User: The target is a PCRF domain-containing protein from a Chloroflexota bacterium, possibly a single domain: MGEQFLDSYEEVLMHGNHVLGGLGGKRHEFPWLIYAFRPSSQFDSIRHSFDEQNRLWDELQGFEDQLDEDPDLVELEDIIDSLESELDTIEQQIEALELYIRSERTGHITPIEQIHIRDGAAEILPKLV

The starting design is a 78-residue minibinder: MRSYRKRRRKADLKAIKNWQAKVKAAAKRGEFKSKEEAEELAEFLRAVRKALRKTKDEEIRRALERLLSFFQEEILRR

Predicted complex (target, then binder):
């Protein structure tokens, strides 16, 4: 019942056999695919990984803004390096999920190398095989 | 924004290089023969040209120009 909205989507985000949500409004920002994303309840199982990634970006931006306003705060450089290392880790964890795009019209599968989900949007770097 | 742009730039350059390799392989196999592949190619070229108009990064610009030149050469050889 709460998943009937997926019937209107030509493309969906997949994890294994689970439909995580609908992908619409496709546009290209080469090499990235940009979609509006509407999550299903299945997305809840991995939502925390994207929330953590988004939190890390927000913290990183905040410290970079501080360093830009006061470049003498050199101790922030180590904090920034640590946050970038955490971003690498969370990106690897997300990649390990092996998410993919499925066309509901053709069954075609597009594997995903990188994906960022925020504010009802998905930015997807497809994996070239 | 500095770290975001840096990571985005690195991913873009890697992806451009990988697209060159994919296109070369597909061209050798003749995979650009179907209507669906022709439509994908047209969309791809539009996206690359759009990225060229938007970029202010010289390294990205040169990589995109090399990619376009590679496509034109493969078409002219056909």
């Amino acid at each position: 019942m709460g998943e009937q909205f997926l019937d209107s989507y030509e493309e969906v985000l997949m994890h294994g056999n689970h439909v995580l949500g609908g992908l619409g409004g496709k546009r290209h920002e080469f090499p990235w695919l940009i979609y509006a994303f509407r999550p299903s309840s299945q997305f809840d199982s991995i939502r925390h990984s994207f929330d953590e990634q988004n939190r890390l970006w927000d913290e990183l931006q905040g410290f970079e803004d501080q360093l830009d306003e006061d470049p003498d705060l050199v101790e922030l450089e180590d904090i920034i390096d640590s946050l970038e290392s955490e971003l690498d880790t969370i990106e690897q964890q997300i990649e390990a999920l092996e998410l993919y795009i499925r066309s509901e019209r053709t069954g075609h599968i597009t594997p995903i190398e990188q994906i960022h989900i925020r504010d009802g949007a998905a930015e997807i770097l497809p994996k070239l095989v | 924004m500095r770290s975001y742009r840096k990571r985005r730039r690195k991913a873009d350059l890697k992806a451009i290089k990988n697209w060159q390799a994919k296109v070369k392989a597909a061209a050798k196999r003749g995979e650009f023969k179907s209507k669906e592949e022709a439509e994908e190619l047209a969309e791809f070229l539009r996206a690359v040209r759009k990225a060229l108009r938007k970029t202010k990064d010289e390294e990205i610009r040169r990589a995109l120009e090399r990619l376009l030149s590679f496509f034109q050469e493969e078409i002219l050889r056909r």

Where does it sit?

Expert: Its first helix runs from an acidic helical patch around target Trp57, Glu64 and Glu84 to the strands and loops around target Phe30 and Trp32. Its other helices also meet Phe30. All structures and binding effects here are computed estimates, untested by experiment. Each variant changes the reference, the best binder so far.

User: Sort alanine 11 to leucine plus isoleucine 16 to alanine: stronger, weaker or unchanged? Ala11 grazes target Trp32, Gln114 and Leu125; Ile16 rests against target Phe30.

Expert: Much weaker, by prediction, with no reliable pose. Crowding at 11 or lost packing at 16 could be responsible.

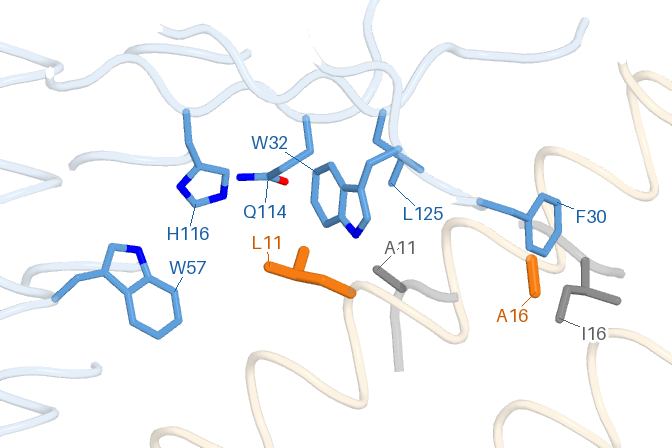
Alanine 11 to leucine and isoleucine 16 to alanine, old side chains gray and new orange, with target Phe30 and Trp32 in blue. The close-ups each come from a single predicted structure, whose polar contacts are dashed; some don't hold up in repeat predictions, and the text doesn't count them.

User: Up, down or flat for arginine 7 to tyrosine plus tryptophan 19 to tyrosine? Arg7 contacts target Trp57 and Glu84 and salt-bridges Asp88 and Glu91; Trp19 meets target Phe30 and Leu128.

Expert: Predicted binding goes down, and placement is uncertain. Lost charge pairing or the smaller ring at 19 may contribute.

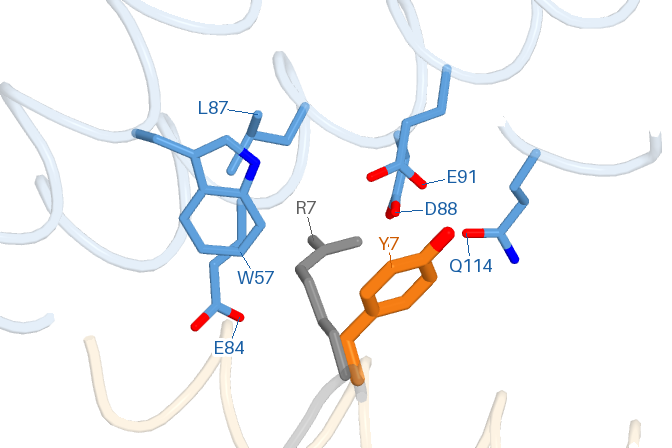
Arginine 7 to tyrosine, overlaid on the earlier pose, with target Asp88 and Glu91.

User: Is alanine 11 to methionine plus alanine 51 to serine stronger or weaker? The alanines lie near target Trp32 and Phe30, respectively.

Expert: Much weaker in the model, without a dependable pose. Position 11 may lack room, though neither change is isolated.

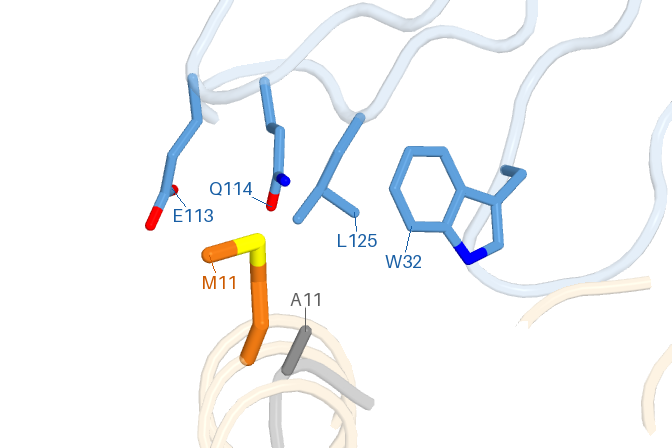
Alanine 11 to methionine, with target Trp32, Gln114 and Leu125.

User: I'm considering ordering arginine 7 to tyrosine plus alanine 15 to leucine. Arg7 pairs with target acids; Ala15 touches target Pro31. Better or worse?

Expert: Far worse predicted binding, with no clear placement. The missing salt bridges or leucine's bulk could explain it.

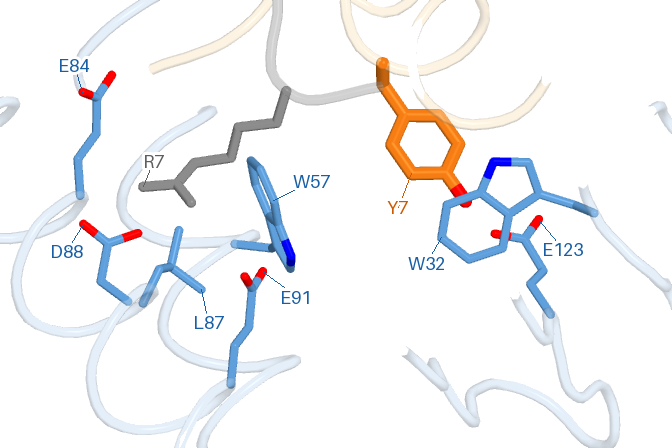
Arginine 7 to tyrosine, overlaid on the earlier pose, with target Trp57 and Asp88.

User: Could methionine 1 to glutamate plus lysine 22 to histidine tighten the hold? Met1 contacts target Gln61 and Glu64; Lys22 brushes target Leu128.

Expert: No, the modeled hold is looser and the pose uncertain. The target's acids may repel the added glutamate, but histidine could matter too.

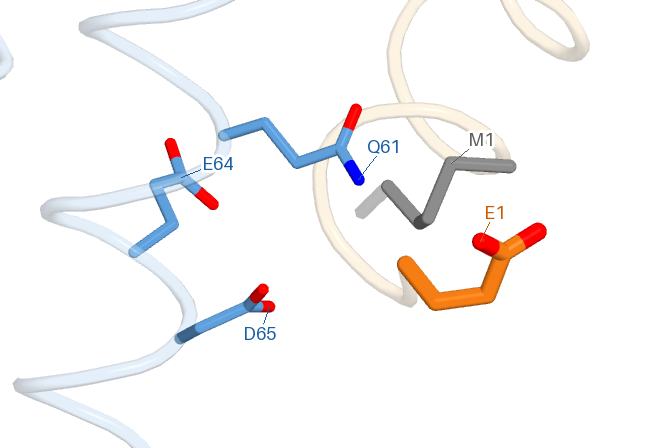
Methionine 1 to glutamate, with target Gln61, Glu64 and Asp65.

User: Is aspartate 12 to glutamate plus isoleucine 16 to phenylalanine expected to increase affinity? Asp12 touches target Pro31 and hydrogen-bonds to Trp32; Ile16 meets target Phe30.

Expert: No, similar affinity is expected. Glu12 keeps those contacts and adds packing against target Trp32, while Phe16 reaches target Phe30 and Pro31. Binder Ala47 leaves target His28, perhaps offsetting the gains.

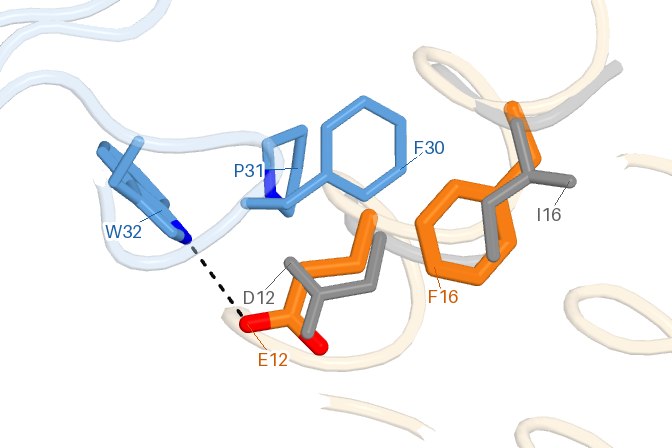
Aspartate 12 to glutamate and isoleucine 16 to phenylalanine, with target Phe30, Pro31 and Trp32.

User: Sort alanine 15 to serine plus lysine 35 to proline: stronger, weaker or unchanged? Ala15 touches target Pro31; Lys35 has no consistent partner.

Expert: Predicted stronger, so this becomes the reference. Ser15 meets target Pro31 and Leu125, Pro35 makes no lasting contact, and binder Ile16 eases off target Phe30. Serine may fit more snugly, or proline may help shape helix 2.

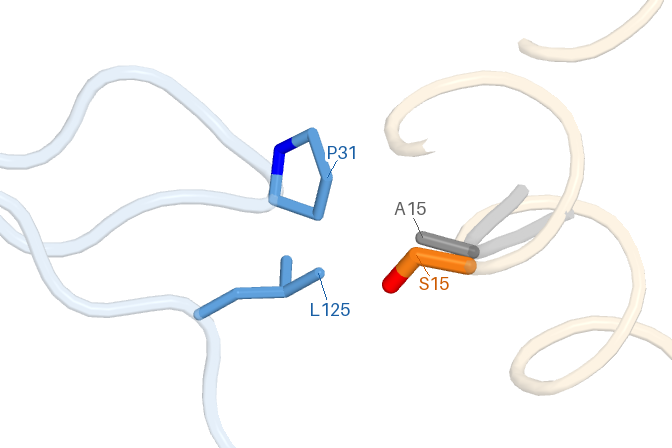
Alanine 15 to serine, with target Pro31 and Leu125.

User: Up, down or flat for arginine 8 to glutamine plus alanine 47 to serine? Arg8 lies against target Trp32 and salt-bridges Glu123; Ala47 contacts target His28 and Phe30.

Expert: Sharply down in the prediction, with no trustworthy pose. Lost charge at 8 or added polarity at 47 could hurt.

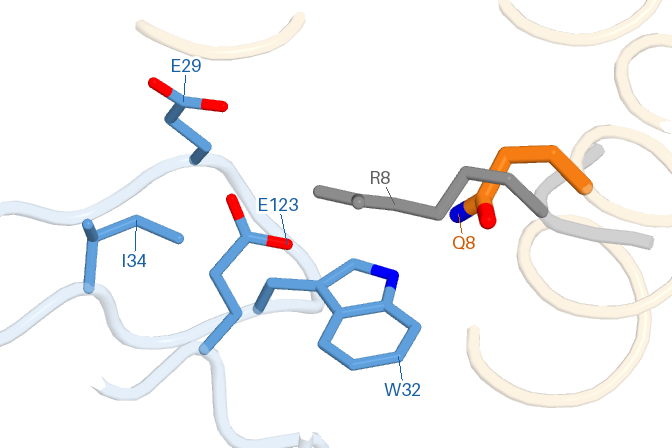
Arginine 8 to glutamine, overlaid on the earlier pose, with target Trp32 and Glu123.

User: Is arginine 8 to glutamine alone, beside target Trp32 and Glu123, stronger or weaker?

Expert: Predicted much weaker, again without reliable placement, so this change suffices. Shorter, neutral glutamine cannot form the salt bridge and probably covers the tryptophan ring less well.

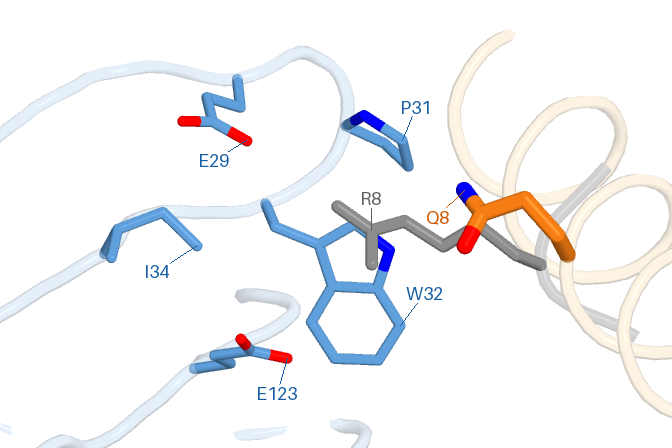
Arginine 8 to glutamine, with target Trp32 and Glu123.

User: Before I order phenylalanine 44 to leucine, is it better or worse? Phe44 sits against target Phe30.

Expert: Better; predicted binding improves, and Leu44 joins the reference. It still meets target Phe30, while binder Arg2 loses a salt bridge to target Asp68. The contacts don't explain the gain; leucine may simply fit the ring more comfortably.

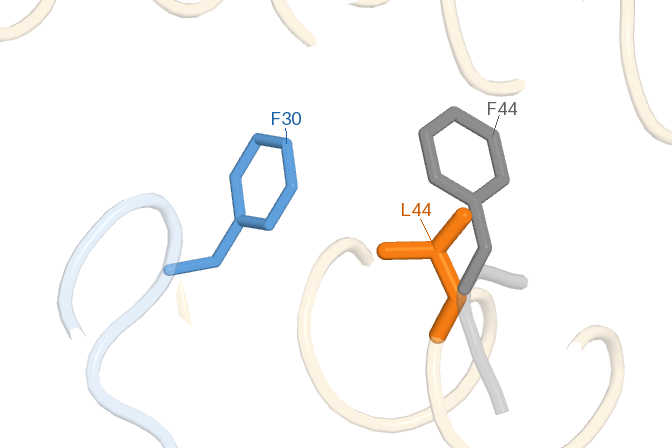
Phenylalanine 44 to leucine, with target Phe30.

User: Could lysine 6 to arginine tighten the hold? Lys6 has no regular target partner.

Expert: No, the computed hold stays similar, so the reference stands. Arg6 salt-bridges target Glu84, and binder Arg2 regains target Asp68. Such pairs may barely repay the cost of shedding water.

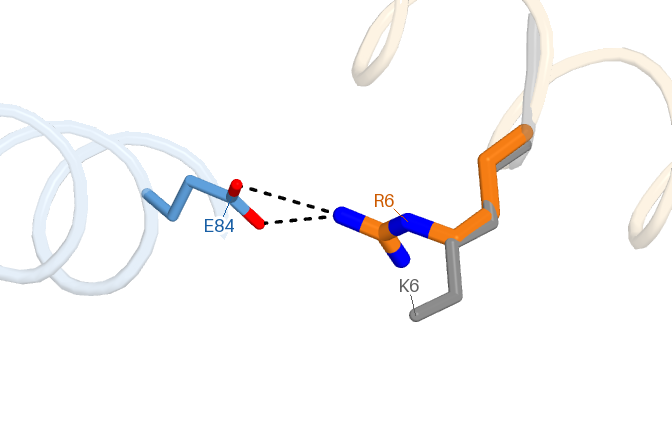
Lysine 6 to arginine, with target Glu84.

User: Is arginine 5 to threonine plus lysine 54 to arginine expected to raise affinity? Neither original residue consistently reaches the target.

Expert: No, little difference is expected. Thr5 meets target Gln61 as binder Met1 leaves it, and Arg54 stays unengaged. Contacts with target Leu60 and Glu64 also switch binder partners, suggesting an even trade.

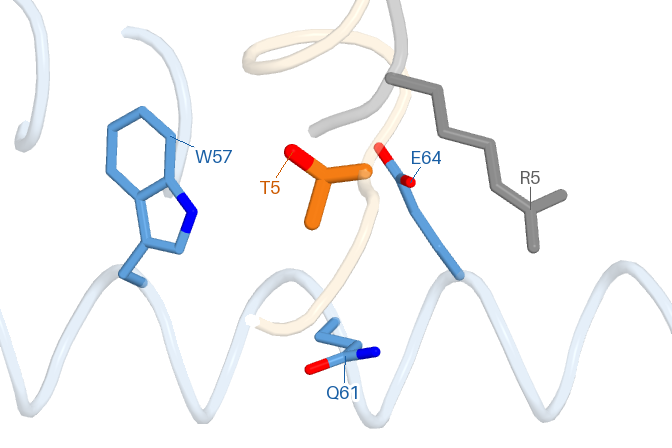
Arginine 5 to threonine, with target Trp57, Gln61 and Glu64.

User: Sort alanine 11 to isoleucine plus lysine 50 to arginine: stronger, weaker or unchanged? Ala11 skims target Trp32, and Lys50 target His28.

Expert: Predicted much weaker, with placement unresolved. A third bulky replacement at 11 again suggests limited room, though each comes with another change.

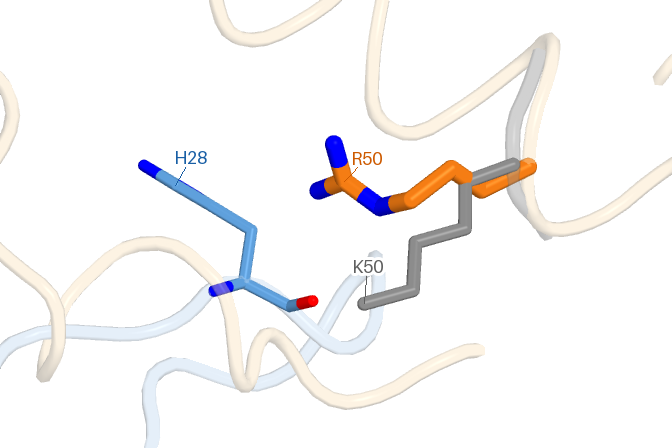
Lysine 50 to arginine, overlaid on the earlier pose, with target His28.

User: Up, down or flat for arginine 7 to glycine plus glutamate 43 to isoleucine? Arg7 bridges target Asp88 and Glu91; Glu43 hydrogen-bonds to target His28.

Expert: Modeled binding falls steeply, and no convincing pose emerges. Both changes remove polar side chains, and glycine may also loosen the helix.

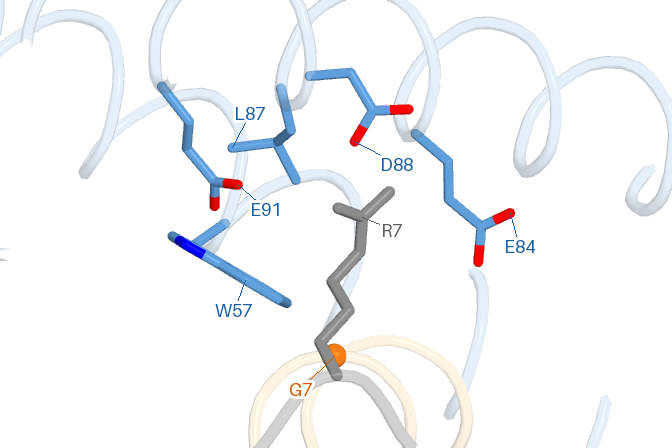
Arginine 7 to glycine, with target Trp57, Asp88 and Glu91.

User: Is serine 3 to glutamate plus alanine 11 to glycine stronger or weaker? Ser3 touches target Leu60 and hydrogen-bonds to Glu64 and Glu84; Ala11 grazes target Trp32.

Expert: Far weaker by prediction, with the pose in doubt. Glutamate probably repels those acids, while glycine could destabilize the helix.

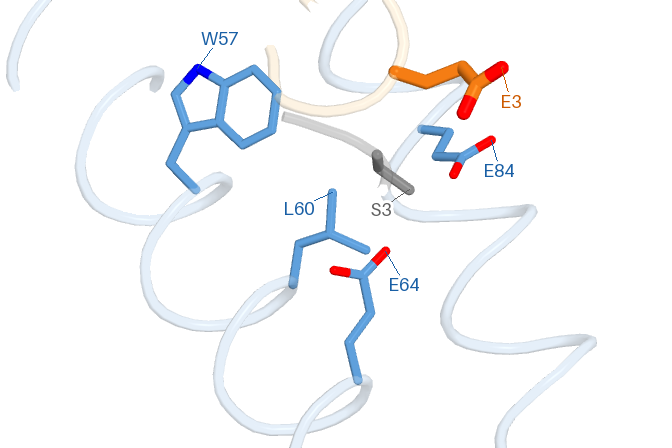
Serine 3 to glutamate, overlaid on the earlier pose, with target Glu64 and Glu84.

User: I might order lysine 6 to arginine plus asparagine 18 to glutamate. Lys6 lacks a steady partner; Asn18 brushes target Leu128. Better or worse?

Expert: Better predicted binding, and both changes enter the reference. Arg6 pairs with target Glu84, Glu18 only skims target Leu128, and binder Ser15 regains contact with target Leu125. Since Arg6 alone makes little difference, Glu18 or the combination likely matters, for reasons the contacts leave unclear.

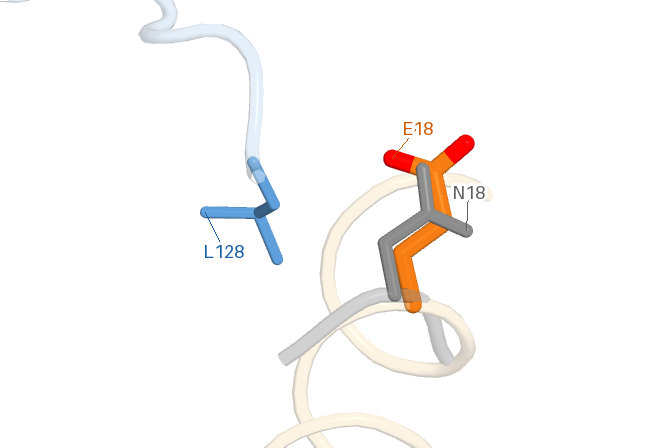
Asparagine 18 to glutamate, with target Leu128.

User: Could isoleucine 16 to valine tighten the hold? Ile16 now only grazes target Phe30.

Expert: No, the predicted hold is far looser. Val16 settles against target Phe30, but binder Ser15 and Lys22 lose target Leu125 and Leu128, and binder Glu18 nears the like-charged target Glu113. The helix may be seated slightly differently.

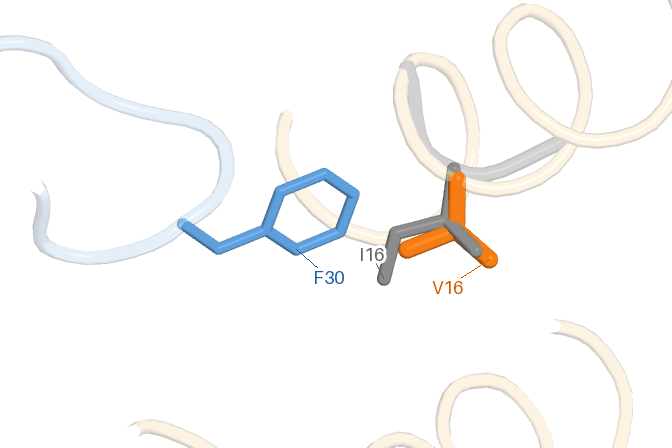
Isoleucine 16 to valine, with target Phe30.

User: Is arginine 8 to glutamate plus aspartate 12 to methionine expected to increase affinity? Both original residues contact target Trp32, and Arg8 pairs with target Glu123.

Expert: No, a large decrease is expected. Glu8 has no stable partner, Met12 lies against target Phe30 and Pro31, and the binder shifts, its first residues losing contacts. Charge reversal and the lost hydrogen bond to target Trp32 are plausible causes.

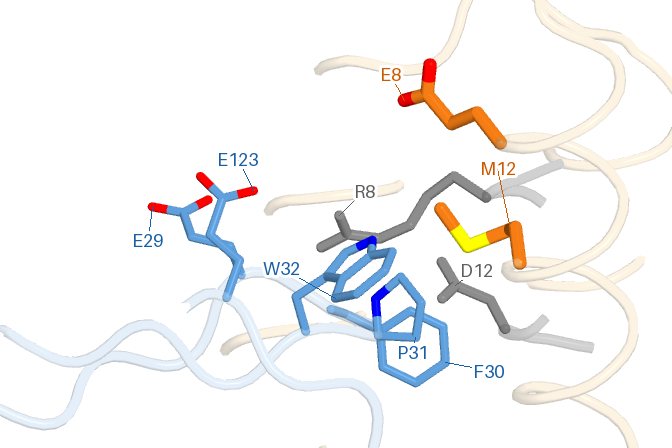
Arginine 8 to glutamate and aspartate 12 to methionine, with target Phe30, Trp32 and Glu123.

User: Which design is best overall?

Expert: The one carrying Arg6, Ser15, Glu18, Pro35 and Leu44, with a confidently modeled interface and far better predicted binding than the start: MRSYRRRRRKADLKSIKEWQAKVKAAAKRGEFKSPEEAEELAELLRAVRKALRKTKDEEIRRALERLLSFFQEEILRR

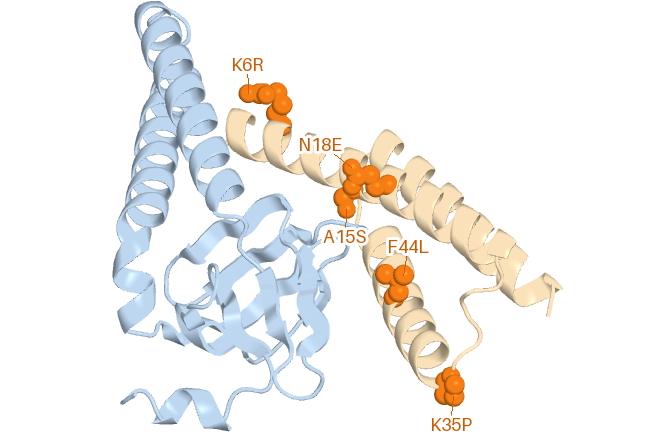
The final complex, target pale blue and binder pale orange, with side chains that differ from the start as orange spheres.

User: What does this target want from a binder?

Expert: The predictions favor arginine at binder position 8, against target Trp32 and Glu123. Paired changes also point to Arg7 and a small hydrogen-bonding Ser3 facing the target's acidic helices, alanine at 11, and a small residue such as serine at 15. Either acid at 12 can hydrogen-bond to target Trp32.

Around target Phe30, they favor a hydrophobic pocket of binder Trp19, Leu44, Val48, Leu64 and Leu67, with leucine preferred over phenylalanine at 44.

They argue most directly against losing Arg8 or placing valine at 16, and more tentatively against replacing Arg7, adding bulk at 11 or 15, or putting acids at 1 or 3.